The target was the MmcQ/YjbR family DNA-binding protein of Fructilactobacillus lindneri: MITKKEVLDYVNDAYDTKPAYIFKKFPDYCVLKHTSNGKWYGIIMNVPEVKLGINGTAENYVIDLKVQKELVGLLQSKKGIFPAYHMNKEHWISVDLDIYENFKELKGLIDESYDLTS

The starting nanobody, numbered sequentially along its chain, was: QVQLVESGGGLVQAGGSLRLSCAASGRNVRLLAMGWFRQAPGKERDIVAAISINIDLTYYADSVKGRFTISRDNAKNTVYLQMNSLKPEDTAVYYCNAVYYDYSTRRYGKSWGQGTQVTVSS

In silico complex, binder last:
């Protein structure tokens, strides 16, 4: 399990990113943007399990990340990586933070999304 | 651009092993992923295995899980495909593929190797 706080601490340290809470209907959703140009490289959401295909009422944190189009299918083969919940499924994936275990790998995915959106 | 040089193909009896190598070279690029695809006569080119450079992630097609292993040598920009317990169905041309970012053009690119023949006899 990877926490929202761990992700936010990483992007603050690596990219000076502050989370932007811009969704009135979803106050816990936050956007990770480039400080230089405002482009989105991530969005953290708490998502009901039923929307992930899991029976239950609990919510899981997910992060949507942009990935190279050719890698979308490859990455979705990994446990805890799904087709993007909110963003364009052709270029984005969802990583379930409650399922995904390796934070070093997640940092690599975040770094890639940051570079793709530069 | 990234250039890919494959080696290690050949003829082997069923149950045998082969190790494919793919060396990547290029200036002013960042490798993102490398992988192996294969194409049998009259069939489409299918993914076999892939490795992400940035996050150290591997993928295997169901048909090769437990028999094939992809690995990389970071120092040499080389990926390997260790193929064990080979079957006649594994007969194909195996292509190396790389996905990269080119700092000179500021664009993503994809490169293919020339292919190496793997033939598994009964």
């Amino acid at each position: 399990m990877i926490t929202k706080k761990e992700v936010l601490d990483y992007v603050n340290d690596a990219y000076d990113t502050k989370p932007a809470y811009i969704f009135k209907k979803f106050p816990d959703y936050c956007v990770l943007k480039h400080t230089s140009n405002g482009k989105w490289y991530g969005i953290i959401m708490n998502v009901p399990e039923v929307k992930l295909g899991i029976n239950g009422t609990a919510e899981n944190y997910v992060i949507d990340l942009k990935v190279q189009k050719e890698l979308v299918g490859l990455l979705q083969s990994k446990k805890g990586i799904f087709p993007a919940y909110h963003m364009n499924k052709e270029h984005w994936i969802s990583v379930d933070l409650d399922i995904y275990e390796n934070f070093k790998e997640l940092k690599g995915l975040i770094d890639e999304s940051y570079d793709l959106t530069s | 651009q990234v250039q890919l040089v494959e080696s290690g193909g050949g003829l082997v009896q069923a149950g045998g092993s082969l190790r494919l190598s793919c060396a990547a070279s290029g200036r002013n690029v960042r490798l993102l992923a490398m992988g192996w695809f294969r194409q049998a006569p009259g069939k489409e080119r299918d993914i076999v295995a892939a490795i992400s450079i940035n996050i150290d992630l591997t993928y295997y097609a169901d048909s090769v899980k437990g028999r094939f292993t992809i690995s990389r040598d970071n120092a040499k920009n080389t990926v390997y495909l260790q193929m064990n317990s080979l079957k006649p169905e594994d007969t194909a041309v195996y292509y190396c593929n790389a996905v990269y970012y080119d700092y000179s053009t500021r664009r993503y690119g994809k490169s293919w190797g020339q292919g190496t023949q793997v033939t598994v006899s009964s």

All structures and outcomes described here were computed, and none was measured in an experiment.

The first variant carried L32→T in CDR1 of the starting nanobody, which served as the template (the best design so far). This template could not be placed reliably on the target, so its contacts were unknown. The edit was expected to reduce affinity, and the binding mode remained unresolved.

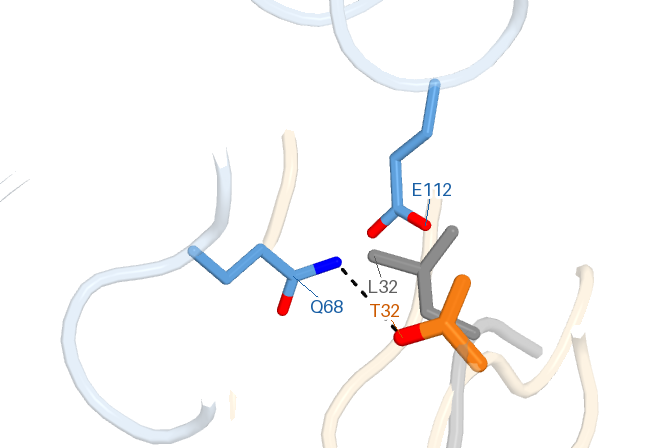
Binder edit L32→T is shown with target Q68 and E112, with the old side chain in gray, the new one in orange and target residues in blue. These views use one predicted model apiece and draw its polar contacts as dashes; the text goes by what most predictions agree on, which may be fewer bonds.

L32→H + A33→L altered two adjacent CDR1 residues. The predicted effect was negative. The edits introduced a polar ring and extra bulk, but without a dependable complex neither could be blamed.

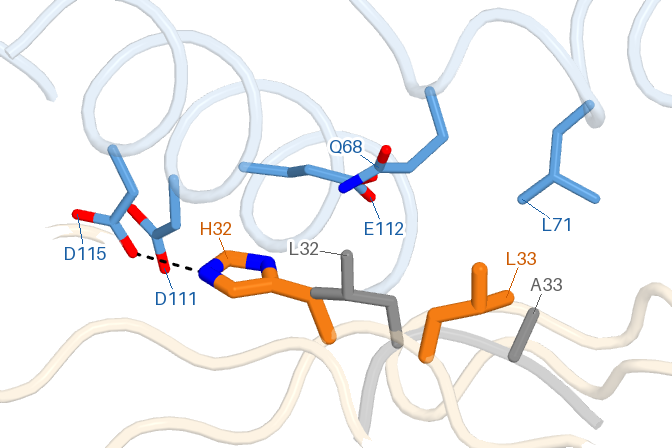
L32→H + A33→L is shown with target Q68, L71, D111, E112 and D115.

R30→K kept the positive charge in CDR1 while exchanging a guanidinium group for an amine. It was expected to reduce affinity. No contacts could be assigned, although the result suggested that charge alone did not substitute for arginine.

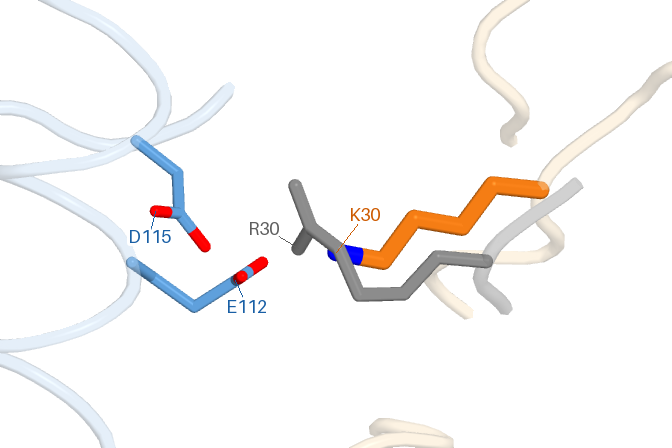
R30→K is shown with target E112 and D115.

R30→S + Y108→N put small polar residues in place of the CDR1 arginine and a CDR3 aromatic. The predicted effect was negative. Losing two large side chains may have removed useful binding surface, but the placement stayed uncertain.

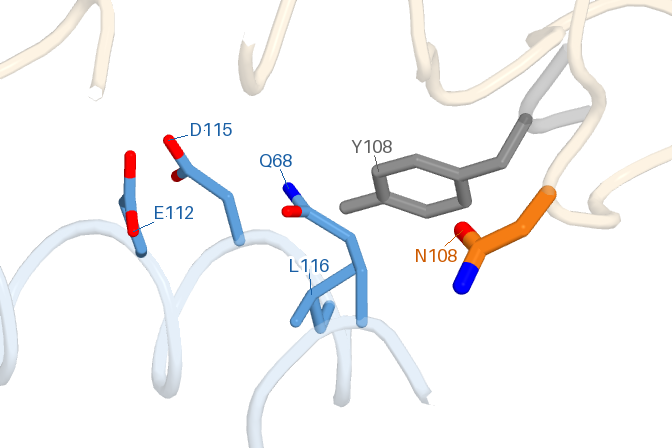
Y108→N is shown with target Q68, E112, D115 and L116.

Y59→R + Y108→K replaced tyrosines in CDR2 and CDR3 with basic residues. The pair was expected to reduce affinity, and no reliable structure emerged to explain why.

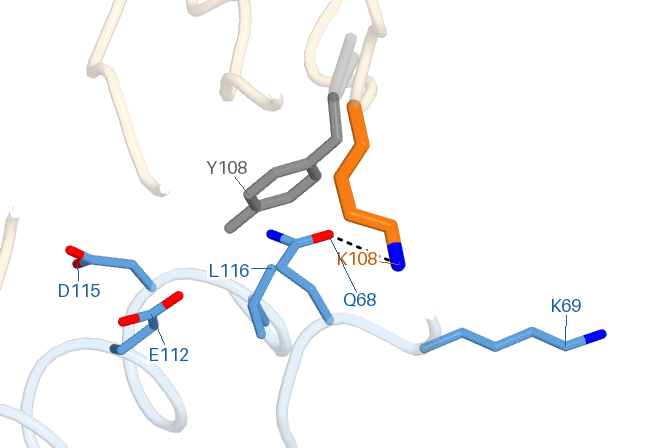
Y108→K is shown with target Q68, K69, E112, D115 and L116.

L57→Y + K110→H added an aromatic ring to CDR2 and largely removed a positive charge from CDR3. Their joint predicted effect was negative, with the interface still undefined.

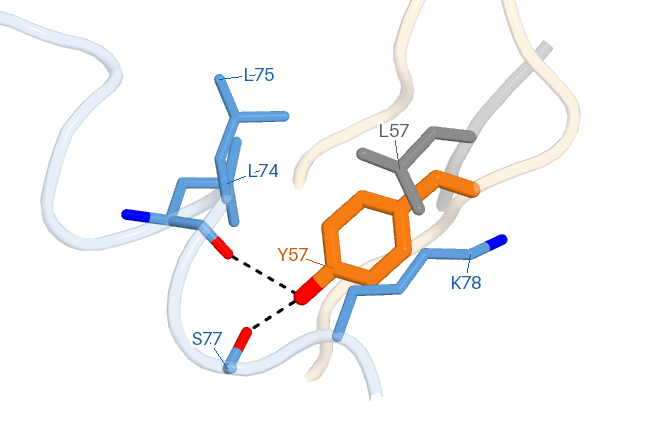
L57→Y is shown with target L74, L75, S77 and K78.

D56→T + L57→F removed an acid from CDR2 and placed a phenyl ring beside it. This more hydrophobic loop was expected to reduce affinity, and it yielded no trustworthy contacts.

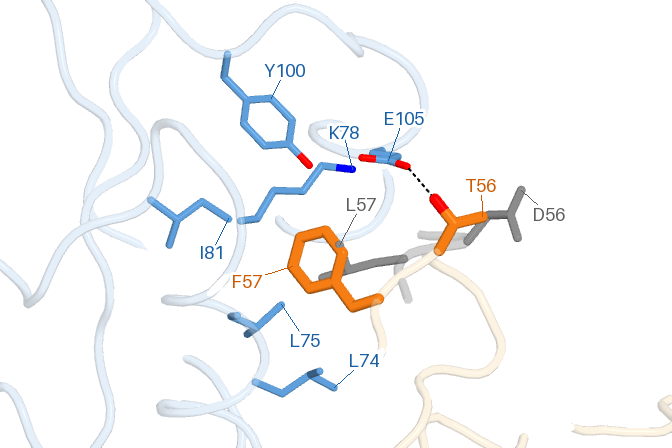
D56→T + L57→F is shown with target L74, L75, K78, I81, Y100 and E105.

I55→V + L57→F combined the same ring with a shorter aliphatic residue in CDR2. The predicted effect was negative, for no identifiable structural reason, and the starting nanobody remained the template.

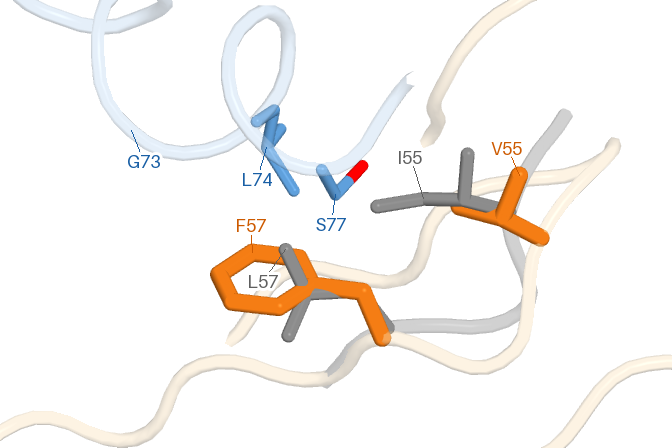
I55→V + L57→F is shown with target G73, L74 and S77, with the old binder superimposed on the new pose.

L32→T + V99→L paired the earlier CDR1 threonine with a longer aliphatic residue in CDR3. The combination was expected to enhance affinity and became the template. The nanobody now adopted a well-defined position, in which T32 hydrogen-bonded to target Q68 and L99 rested against target E70 and L71. Because L32→T alone had been unfavorable, the gain appeared to require L99, whose extra reach may have helped seat the binder. Whether T32 helped in this setting was not tested separately.

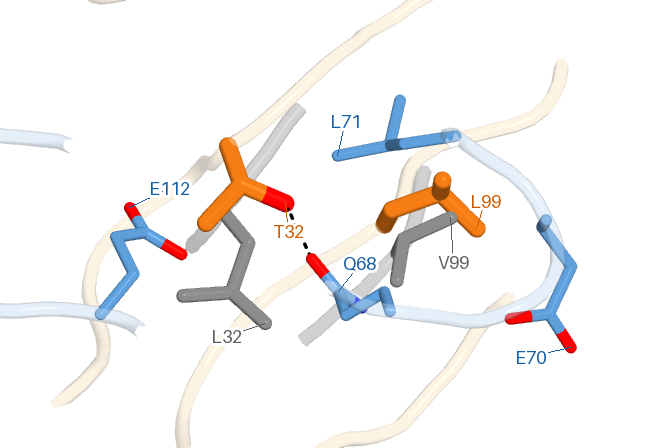
L32→T + V99→L is shown with target Q68, E70, L71 and E112.

L57→K changed a CDR2 leucine that lay against target L74, L75 and K78. The predicted effect was strongly negative. The defined binding mode was lost, plausibly because a positive charge was poorly suited to two leucines and another lysine.

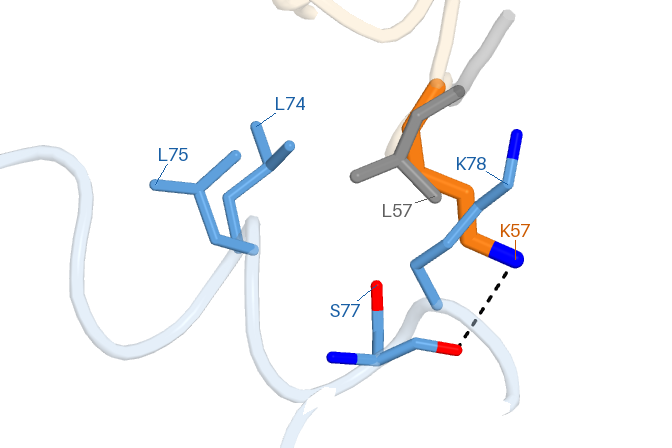
L57→K is shown with target L74, L75, S77 and K78.

R30→M + I55→Y replaced an arginine that formed salt bridges with target E112 and D115, and an isoleucine nestled among target L75, K78, E105 and L109. The edits were expected to reduce affinity, and the variant could not be positioned reliably. Methionine could not preserve the charge pairing, and tyrosine may have crowded the isoleucine's site, but the two effects were not separated.

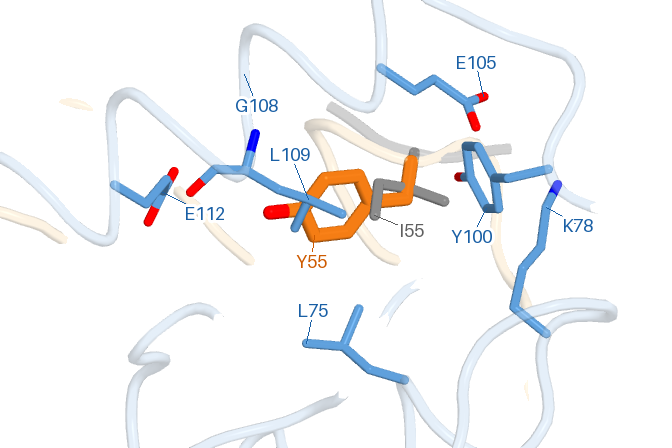
I55→Y is overlaid on the template's pose with target L75, K78, Y100, E105, G108, L109 and E112.

L57→W + Y100→N enlarged the residue facing target L74, L75 and K78 and removed a CDR3 tyrosine that only grazed target Q68. A large reduction in affinity was expected, and the placement became uncertain. The indole may have been too bulky, or binder Y100 may have supported the shape of its loop.

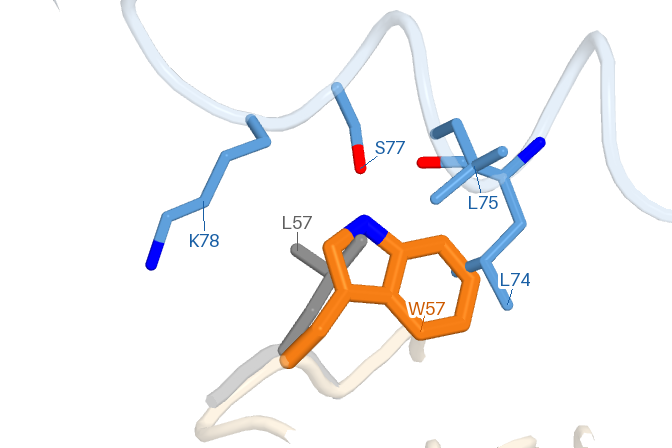
L57→W is overlaid on the template's pose with target L74, L75, S77 and K78.

L57→P + Y59→F edited two CDR2 residues that both touched target L74. The predicted effect was negative, and no clear interface remained. Proline may have distorted the backbone, although loss of the tyrosine hydroxyl could also have contributed.

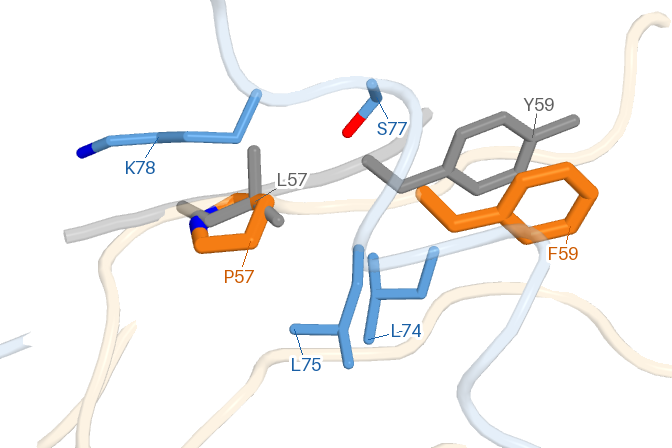
L57→P + Y59→F is shown with target L74, L75, S77 and K78.

Y101→R replaced a CDR3 tyrosine lying against target D115. It was expected to enhance affinity greatly and was carried into the template. R101 still contacted D115, while binder A33 gained contact with target L71 and binder Y108 with target E112. A positive side chain probably complemented this acidic stretch of helix, although no salt bridge was assigned to R101, and closer packing elsewhere may have supplied part of the gain.

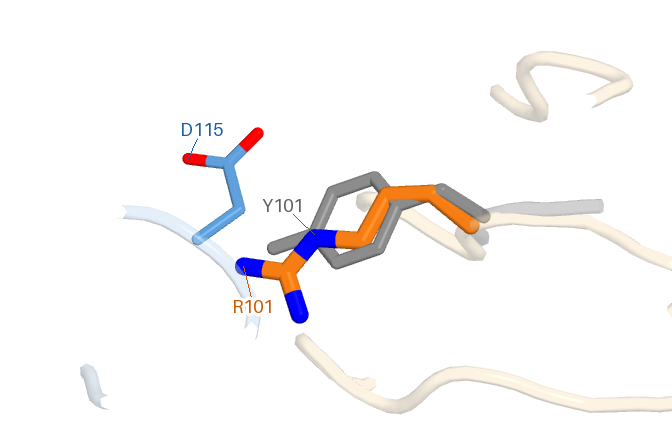
Y101→R is shown with target D115.

I55→N + Y108→R changed two extensively engaged residues. I55 contacted target L75, K78, E105 and L109, while Y108 lay across target Q68, E112, D115 and L116 and hydrogen-bonded to the side chain and backbone of E112. The predicted effect was strongly negative, and the binder no longer had a dependable orientation. Nonpolar packing was probably lost at one or both sites, and an added positive charge near the acids evidently did not compensate.

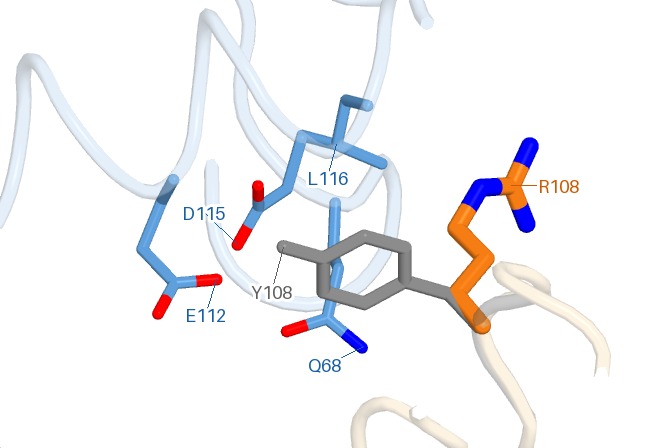
Y108→R is overlaid on the template's pose with target Q68, E112, D115 and L116.

S52→I replaced a small CDR2 residue that made only marginal contact with target L74. The predicted effect was positive, and the variant became the template. I52 reached target L71 and L75, and framework I47 met target L74. Packing was lost between binder I55 and target L75, binder L57 and target L74, and binder Y108 and target E112. Covering the leucine patch with a branched hydrophobic side chain apparently outweighed those losses.

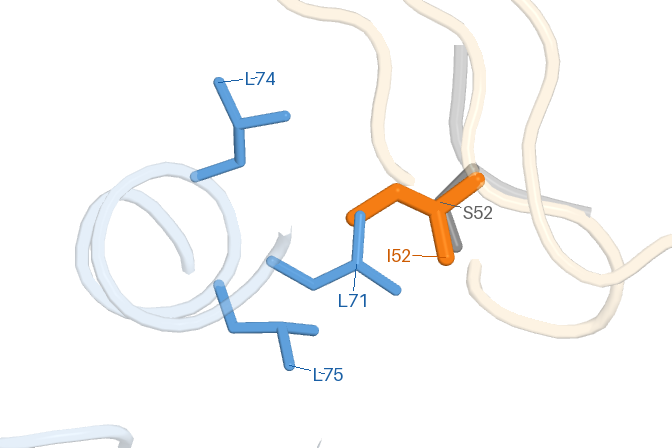
S52→I is shown with target L71, L74 and L75.

L99→Q + Y108→R altered the leucine touching target Q68, E70 and L71, and the tyrosine that contacted target Q68, D115 and L116 and hydrogen-bonded to E112. The pair was expected to reduce affinity sharply. New contacts could not be established, but both edits put polar groups where the binder had met a target leucine, which may explain the loss. Neither was tested alone.

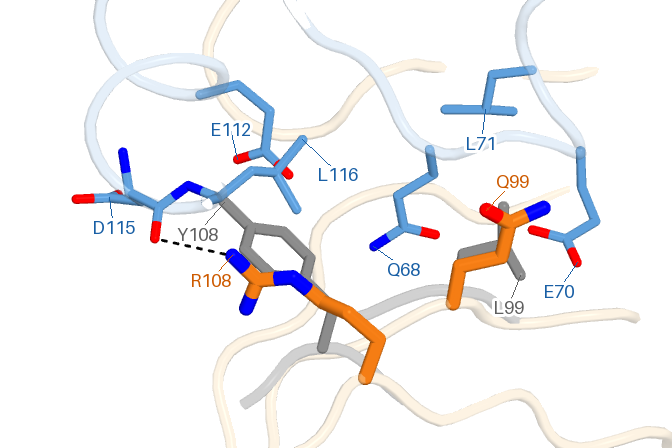
L99→Q + Y108→R is shown with target Q68, E70, L71, E112, D115 and L116.

L57→Y + Y103→L changed the leucine beside target L75 and K78 and a CDR3 tyrosine with no persistent target contact. The edits were expected to enhance affinity, and both entered the template. Y57 hydrogen-bonded to target S77 and lay along K78, whereas L103 remained unengaged. Binder N54 gained a hydrogen bond to the backbone of target G108, and binder Y59 and Y108 gained packing with target S77 and E112, respectively. The backbone of binder D56 lost its hydrogen bonds to target K78 and E105.

The contacts pointed to Y57 as the likelier contributor, without isolating it. Its earlier unfavorable result had come on a different template and alongside K110→H, either of which could account for the difference.

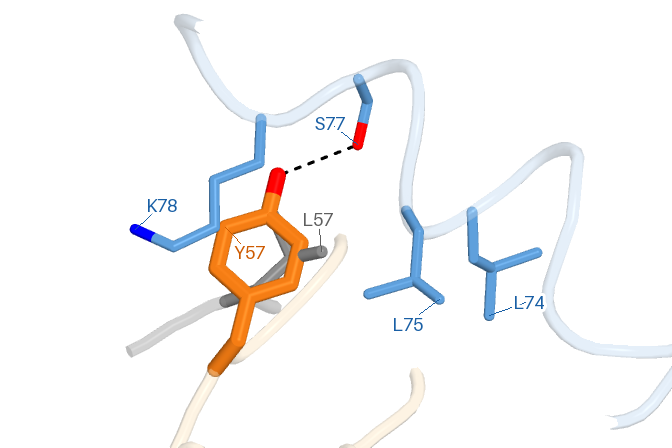
L57→Y is shown with target L74, L75, S77 and K78.

N54→D converted the CDR2 amide that hydrogen-bonded to the backbone of target G108 into an acid of similar size. The predicted effect was negative. D54 sat close to target E112, suggesting charge repulsion, and its carboxylate could not donate a hydrogen bond as the amide could.

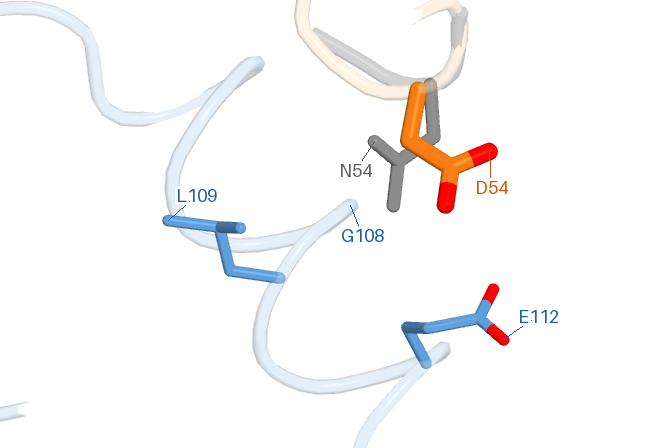
N54→D is shown with target G108, L109 and E112.

The best design overall carried L32→T + S52→I + L57→Y + V99→L + Y101→R + Y103→L. Its interface was modelled with confidence, and together the edits were expected to enhance affinity greatly over the start.

Its sequence was: QVQLVESGGGLVQAGGSLRLSCAASGRNVRLTAMGWFRQAPGKERDIVAAIIINIDYTYYADSVKGRFTISRDNAKNTVYLQMNSLKPEDTAVYYCNALYRDLSTRRYGKSWGQGTQVTVSS

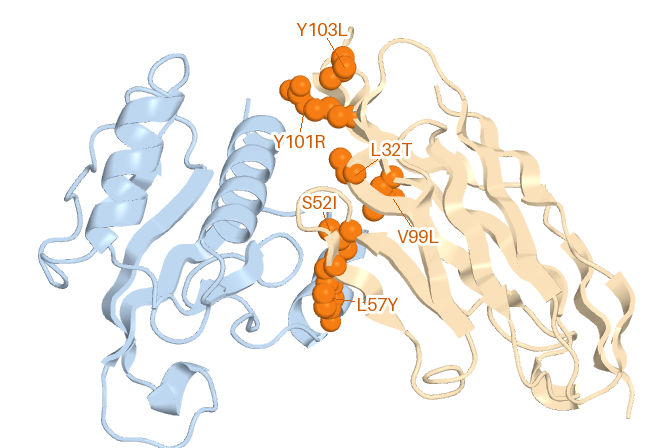
The final complex is shown with the target in pale blue, the binder in pale orange and the side chains that differ from the start as orange spheres.

Overall, the predictions favored a binder that covered the target's leucine patch and complemented the acids beside it. Target L71, L74 and L75 were met by aliphatic side chains at binder positions 52 and 99, supported by A33, I47 and Y59, while binder I55 extended the nonpolar contact to target L109. Target E112 and D115 were best matched by arginines at binder positions 30 and 101 and a tyrosine at 108, and binder K110 formed a salt bridge with target E70. Neutral hydrogen-bonding residues completed the interface, with binder T32, N54 and Y57 engaging target Q68, the G108 backbone and S77, respectively.

Single edits argued against lysine at binder position 57, an acid at 54 and, on the starting template, lysine in place of R30. Less directly, paired edits argued against tryptophan or proline at 57, polar or bulky replacements for I55, a polar residue at 99, and exchanging the ring at 108 for a basic or small polar side chain.